A tryptophan on a helix is the most distinctive residue of the site studied here, on a TfoX N-terminal domain-containing protein from Planctomycetaceae. The binder is a nanobody. Every structure and binding effect described is inferred by computation, and none has been observed.

Target sequence: MPYSQSLAGRTRDLLAGRRDIEEKRMFGGIVFLLNGNMLVGIWKDSIIARLGAEEAEAALQEPDVGPFDITGKPMKNWVLVGPDGVDTDEQLRSWIDRAERFVWTLPAK

Starting nanobody: EVQLVESGGGVVQPGGSLRLSCVASRIISSTYPMAWYRQTPGNQRDWLATILSSGSTVYADSVKGRFTVSRDNAKNTVYLQMNSLRPEDTALYYCRDGYYGYWGQGTLVTVSS

The two are predicted to dock like this:
Amino acid sequence: MPYSQSLAGRTRDLLAGRRDIEEKRMFGGIVFLLNGNMLVGIWKDSIIARLGAEEAEAALQEPDVGPFDITGKPMKNWVLVGPDGVDTDEQLRSWIDRAERFVWTLPAK
Amino acid sequence: EVQLVESGGGVVQPGGSLRLSCVASRIISSTYPMAWYRQTPGNQRDWLATILSSGSTVYADSVKGRFTVSRDNAKNTVYLQMNSLRPEDTALYYCRDGYYGYWGQGTLVTVSS
């Protein structure tokens, strides 16, 4: 099972009604795109969040947050947030909000 | 379909202020982001600011500290408060909701002495 269906469902529900959000299957997981740019995704039991380099570096100091290194090297703009870091919908919503702050600065695709 | 109508533009001196309004044609849930853009002739529209569903705001570097986006859900309206205006802020200003990027006619801001 490549990703948590429960976490994907919770994320989908928090983004419900958003026509600027598109859901796609990518890299064995689920990714949500904002205006064509990858925003957050479900990877195994965790959330990957696109925060940008500065905010990602800061977030790595928080509990339950680790580097996202699918290729064996950390991806600078991204973090991986373990299940304890997204246990409540409030926590999950906060990570989505933090990702939106970065992704809105990117050109729409 | 949602139609957005921008207003509040005009002619103002450098250093002056204007407040733009963006009124939606029907009530939109506050759960959707609203964004402001501007455009000069011959150029693409530049993103300026977004107010997120949470109420958090994000700004382009060119306007950070001078422009403030806000939302009044009771009036189905988003505002752009523009302070310390400069001649380079002269442009046609557009709003956009998080659903569809319908571009209305915009509202013209001219900053000139």

Numbering runs sequentially along each chain, with no antibody scheme. The target offers helical residues D97, E100, R101, W104 and T105, and a loop from A16 to D20. At the start, the nanobody's P33, A35, W47, T50, L52 and V58 surround W104, while its CDR1 and CDR3 reach the loop. Each round swaps nanobody residues in the best design so far.

Problem: What happens when P33Y in CDR1 is combined with G98D in CDR3?

Solution: Computed binding drops sharply. P33 originally rests against the target's R18 and W104, and G98 grazes R19 and D20, but the variant cannot be placed reliably. Tyrosine may crowd the site and aspartate may repel D20, though their effects cannot be separated.

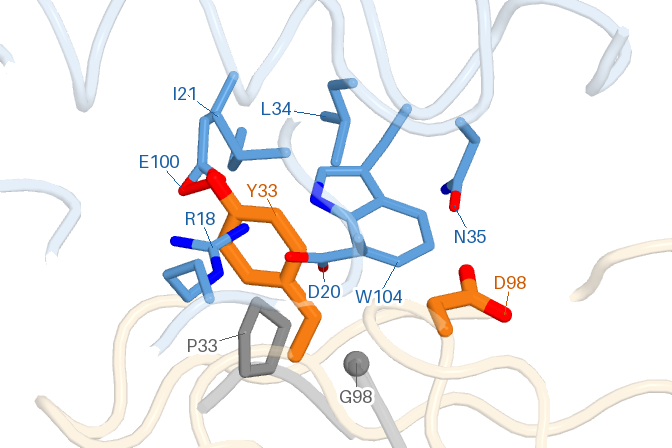
P33Y and G98D are laid onto the earlier pose near target R18, D20 and W104, with old side chains gray, new ones orange and target residues blue. Dashes in these pictures mark polar contacts in a single prediction; the discussion ignores those that don't recur across predictions.

Problem: How does CDR2 take L52P together with S53N?

Solution: The calculation strongly disfavors the pair. L52 lies against the target's E100 and W104 and S53 skims R18, whereas the variant's pose is uncertain. Proline could remove packing and distort the loop, but asparagine may share the blame.

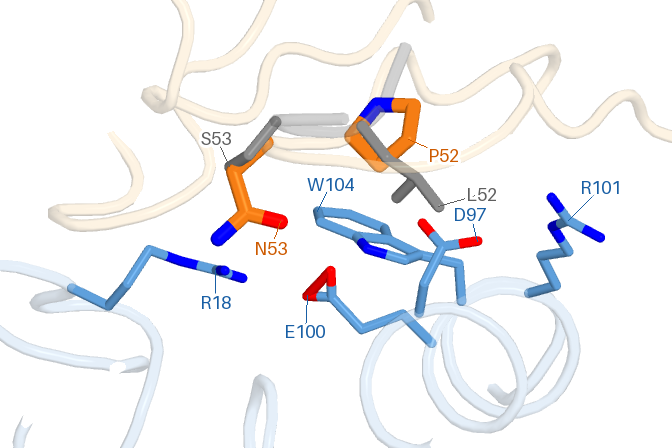
L52P and S53N are laid onto the earlier pose beside target R18, E100 and W104.

Problem: What does G98N do by itself?

Solution: It gives a poorer predicted binder. Glycine's light touch on the target's R19 and D20 gives way to no dependable pose. Even a neutral side chain hurts, suggesting tight space or a backbone shape that suits glycine.

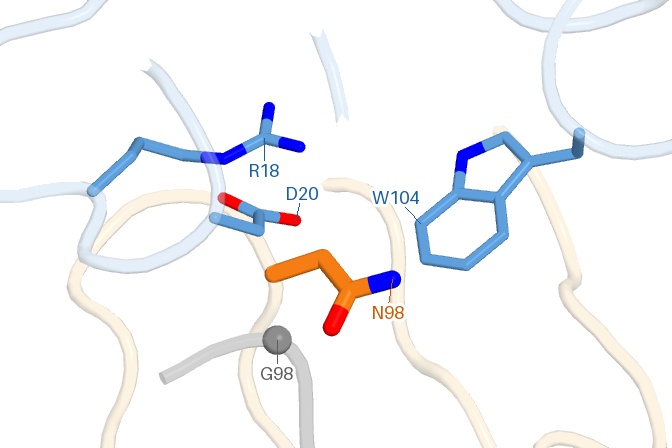
G98N is shown with target R18, D20 and W104.

Problem: How do S56E in CDR2 and Y99F in CDR3 fare together?

Solution: They score far below the starting design. Before the swaps, S56 hydrogen-bonds to the target's R101 and Y99 leans on G17; afterward, placement is unreliable. Glutamate might seem a natural partner for arginine, but no benefit shows, and either swap could be responsible.

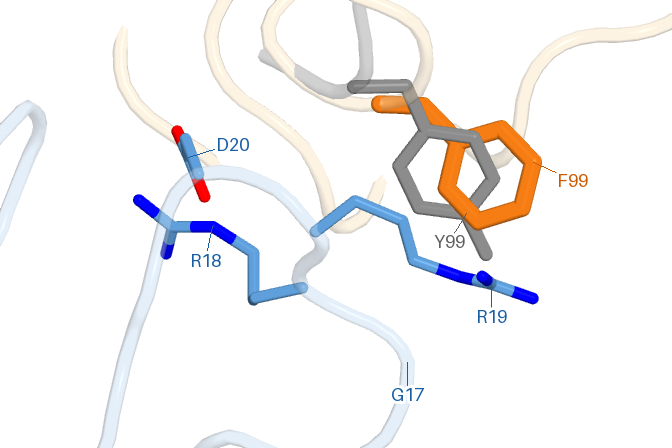
Y99F is laid onto the earlier pose near target G17, R18 and R19.

Problem: What follows from T31Y in CDR1?

Solution: Computed binding goes down. T31 has no lasting contact with the target, and the tyrosine variant has no clear pose. The contacts do not explain the loss.

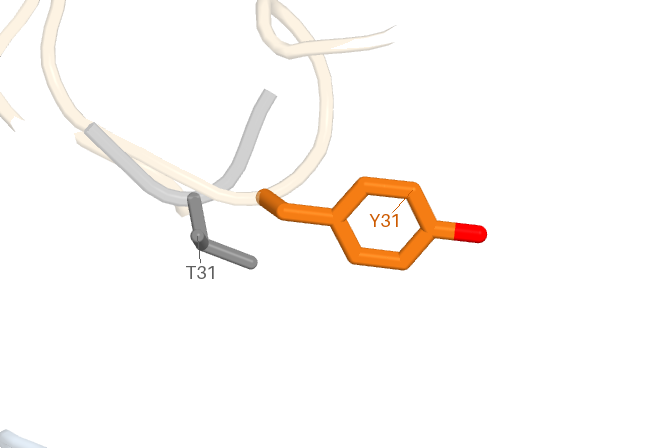
T31Y is shown with no target residue close enough to draw.

Problem: What is the effect of V58A in CDR2?

Solution: The modelled interface deteriorates badly. Valine sits against the target's W104, and with alanine the nanobody finds no convincing position. The shorter side chain probably leaves a gap in the hydrophobic contact.

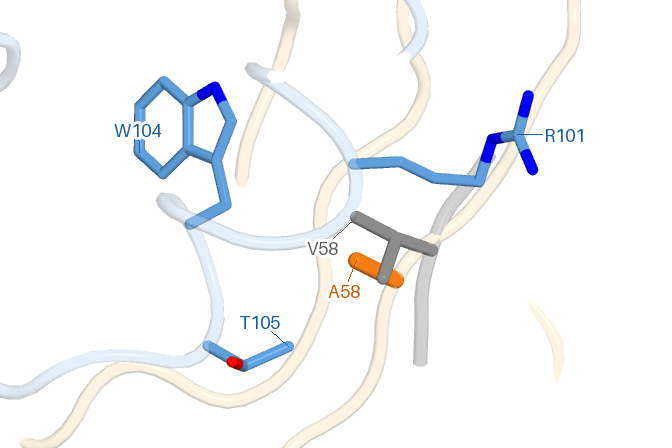
V58A appears beside target R101, W104 and T105.

Problem: How does Y32S in CDR1 compare?

Solution: It is a better predicted binder and becomes the best design so far. Tyrosine's packing on the target's G17 and R18 disappears, and serine makes no steady contact, but the nanobody's V58 now meets R101. Removing the ring may let the nanobody settle more comfortably against the helix.

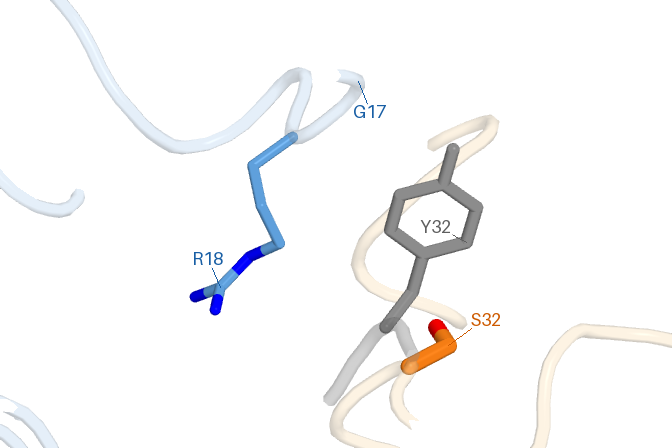
Y32S is shown near target G17 and R18.

Problem: With S32 carried forward, what does T50W do in CDR2?

Solution: Computed binding falls steeply. Threonine nestles against the target's W104, while the tryptophan variant lacks a trustworthy pose. There is probably no room for a second large ring.

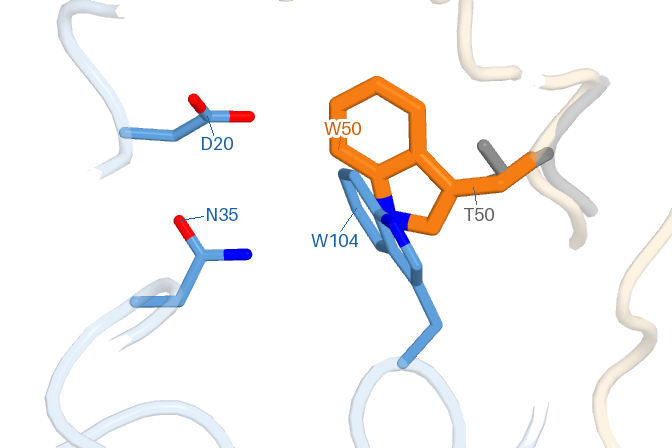
T50W is laid onto the earlier pose near target D20, N35 and W104.

Problem: What comes of pairing S56D with G98Y?

Solution: The pair is heavily disfavored by the calculation. In the best design so far, S56 hydrogen-bonds to the target's R101, and G98 forms a backbone-to-backbone hydrogen bond with R19. The variant's placement is unresolved. Tyrosine may obstruct that close backbone approach, though aspartate could also contribute.

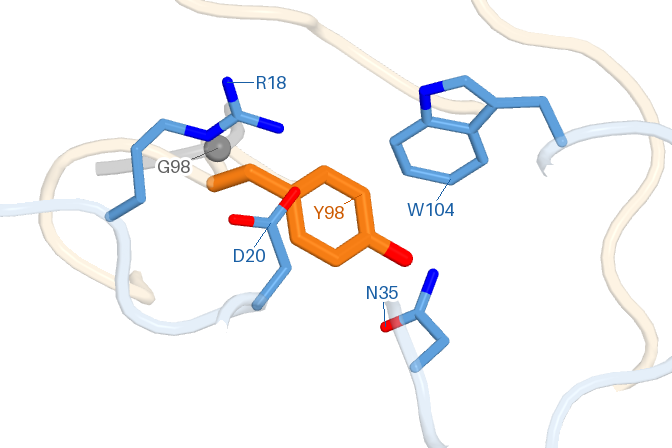
G98Y is shown with target R18, D20 and W104.

Problem: How do T50V in CDR2 and Y100G in CDR3 perform together?

Solution: The modelled interface improves, and both swaps are kept. Valine packs on the target's W104 as threonine did, and glycine brushes R19 as tyrosine did. The nanobody's L52 gains contact with R101, while V58 leaves W104. Valine offers a less polar surface of similar size and glycine may free CDR3, but this round cannot divide the credit.

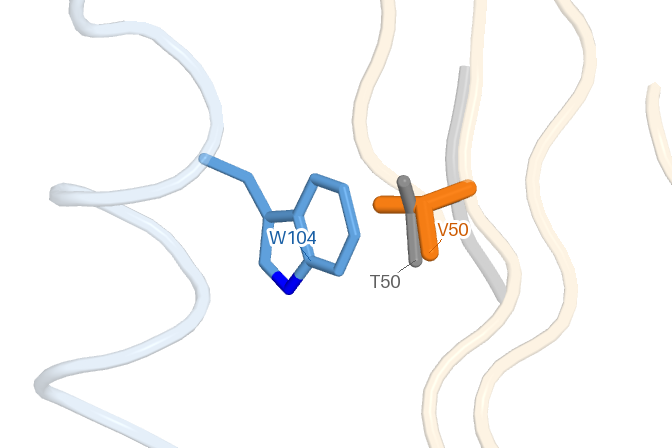
T50V is shown against target W104.

Problem: On this design, now carrying S32, V50 and G100, what does S54K do in CDR2?

Solution: It makes a much poorer predicted binder. Serine's hydrogen bond to the target's D97 becomes simple packing by lysine, and the nanobody's S56 stops packing against R101. A short, well-placed hydroxyl seems to matter more here than an opposite charge.

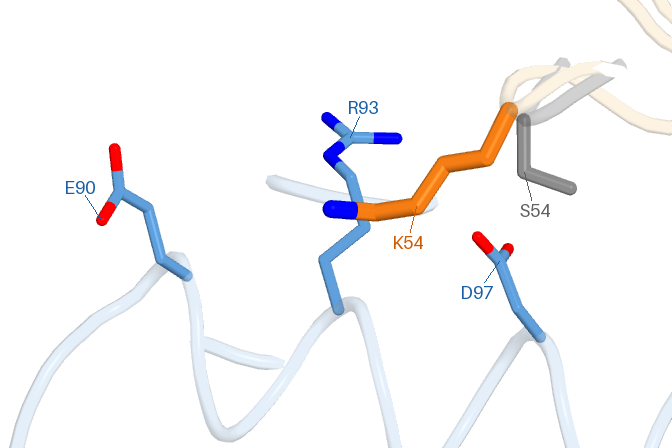
S54K appears with target E90, R93 and D97.

Problem: What about S54H combined with G98R?

Solution: This scores far below the best design so far. The swaps replace the residues that hydrogen-bond to the target's D97 and to the R19 backbone, and no reliable pose emerges. Added bulk at either position could be the cause.

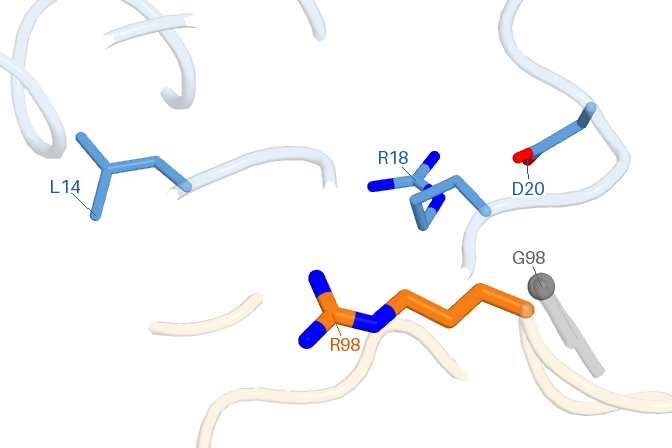
G98R is shown near target L14, R18 and D20.

Problem: How does L52D fare?

Solution: The modelled interface deteriorates severely. Leucine spans the target's E100, R101 and W104, but the aspartate variant cannot be positioned with confidence. It likely sacrifices hydrophobic contact while bringing a negative charge close to E100.

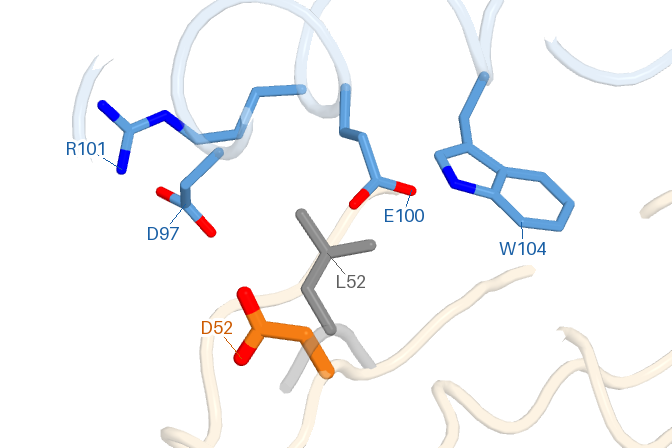
L52D is laid onto the earlier pose among target D97, E100, R101 and W104.

Problem: What does G100W do in CDR3?

Solution: Computed binding goes down a long way. Tryptophan only grazes the target's R19, just as glycine does, and the nanobody's S56 loses its packing on R101. The ring adds little contact and may shift how the nanobody sits.

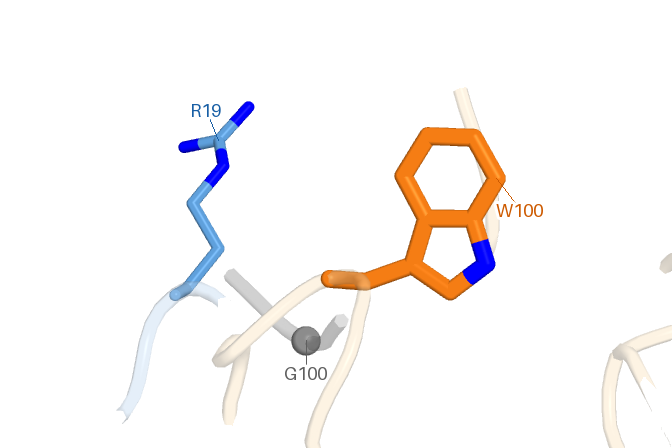
G100W is shown beside target R19.

Problem: What is the result of Y99R?

Solution: The calculation disfavors it. Tyrosine lies against the target's G17 and R18, whereas arginine only skims G17 and R19. A flat ring probably suits this arginine-rich loop better than another positive charge.

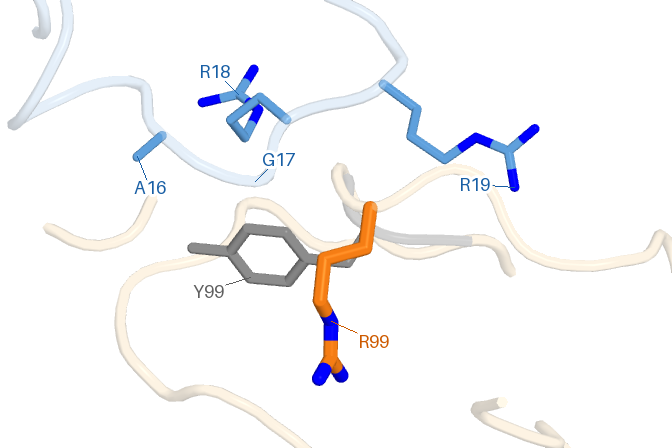
Y99R appears with target A16, G17, R18 and R19.

Problem: How does S56L in CDR2 combine with G101E in CDR3?

Solution: The variant is a far poorer predicted binder. The new glutamate packs and forms a salt bridge with the target's R19, which glycine hardly reached. However, leucine loses serine's hydrogen bond and packing with the target's R101, and L52 loses that arginine too. The losses on the helix may outweigh the bridge, though neither swap is tested alone.

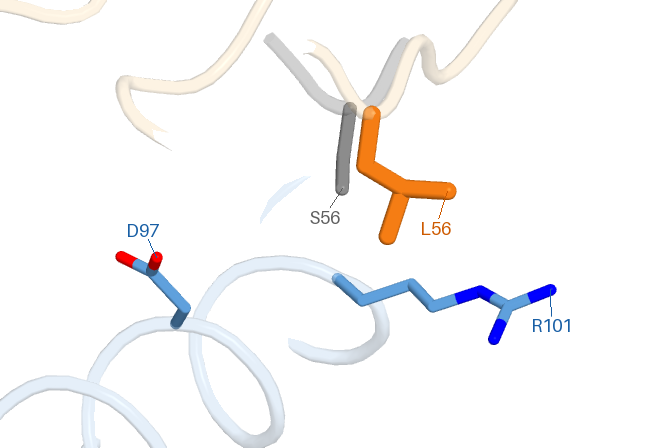
S56L is shown near target D97 and R101.

Problem: What happens with L52Y?

Solution: It scores well below the leucine design, a large loss. Leucine's fit against the target's E100, R101 and W104 is replaced by an uncertain pose. With aspartate also disfavored, the position seems to need both leucine's size and its nonpolar character.

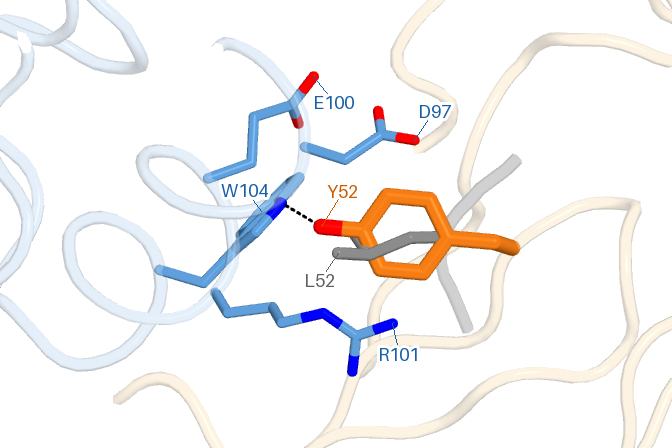
L52Y is laid onto the earlier pose among target D97, E100, R101 and W104.

Problem: What does G100Y, a return to the starting residue, do?

Solution: Computed binding falls substantially. Like glycine, tyrosine makes only glancing contact with the target's R19, but the nanobody's L52 and S56 both lose packing on R101. This isolates the value of glycine when V50 is present and, as with tryptophan, suggests that a ring here disturbs the fit elsewhere.

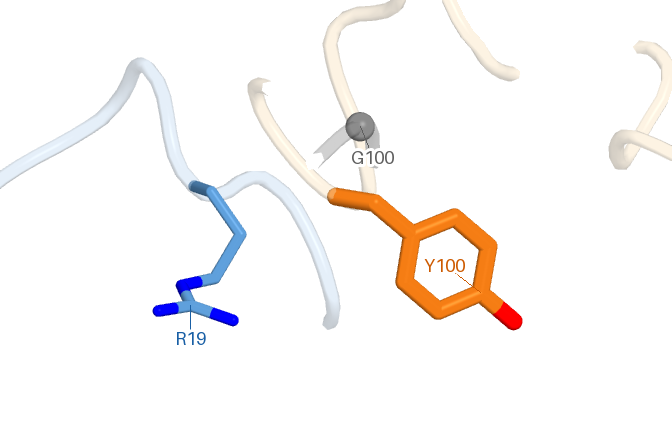
G100Y is shown beside target R19.

The best design overall comes from round 10 and carries Y32S, T50V and Y100G. It is a far better predicted binder than the start, although confidence in its modelled interface is only moderate.

Final nanobody: EVQLVESGGGVVQPGGSLRLSCVASRIISSTSPMAWYRQTPGNQRDWLAVILSSGSTVYADSVKGRFTVSRDNAKNTVYLQMNSLRPEDTALYYCRDGYGGYWGQGTLVTVSS

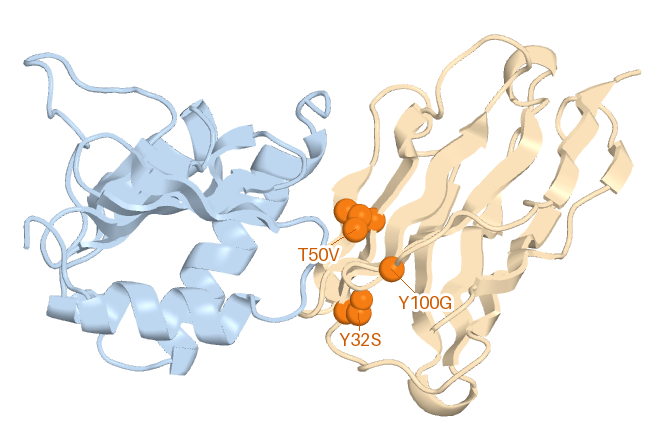
The whole final complex shows the target in pale blue, the binder in pale orange and the side chains that differ from the start as orange spheres.

The predictions favor a snug, largely nonpolar surface around the target's W104, supplied by the nanobody's A35, W47, V50 and L52, with W47 also reaching T105. The target's R101 is best met by packing from L52 and V58 and a hydrogen bond from S56, while D97 suits the short hydroxyl of S54. Along the target's loop, the models favor P33 against R18, the Y99 ring against G17 and R18, and glycine at nanobody position 98, whose backbone bonds to R19.

Elsewhere on the nanobody, the calculations prefer small residues at positions 32 and 100. They argue against large rings at 31, 50, 52 and 100, against trimming V58, and against trading a fitted side chain for a charge at 52, 54 or 99.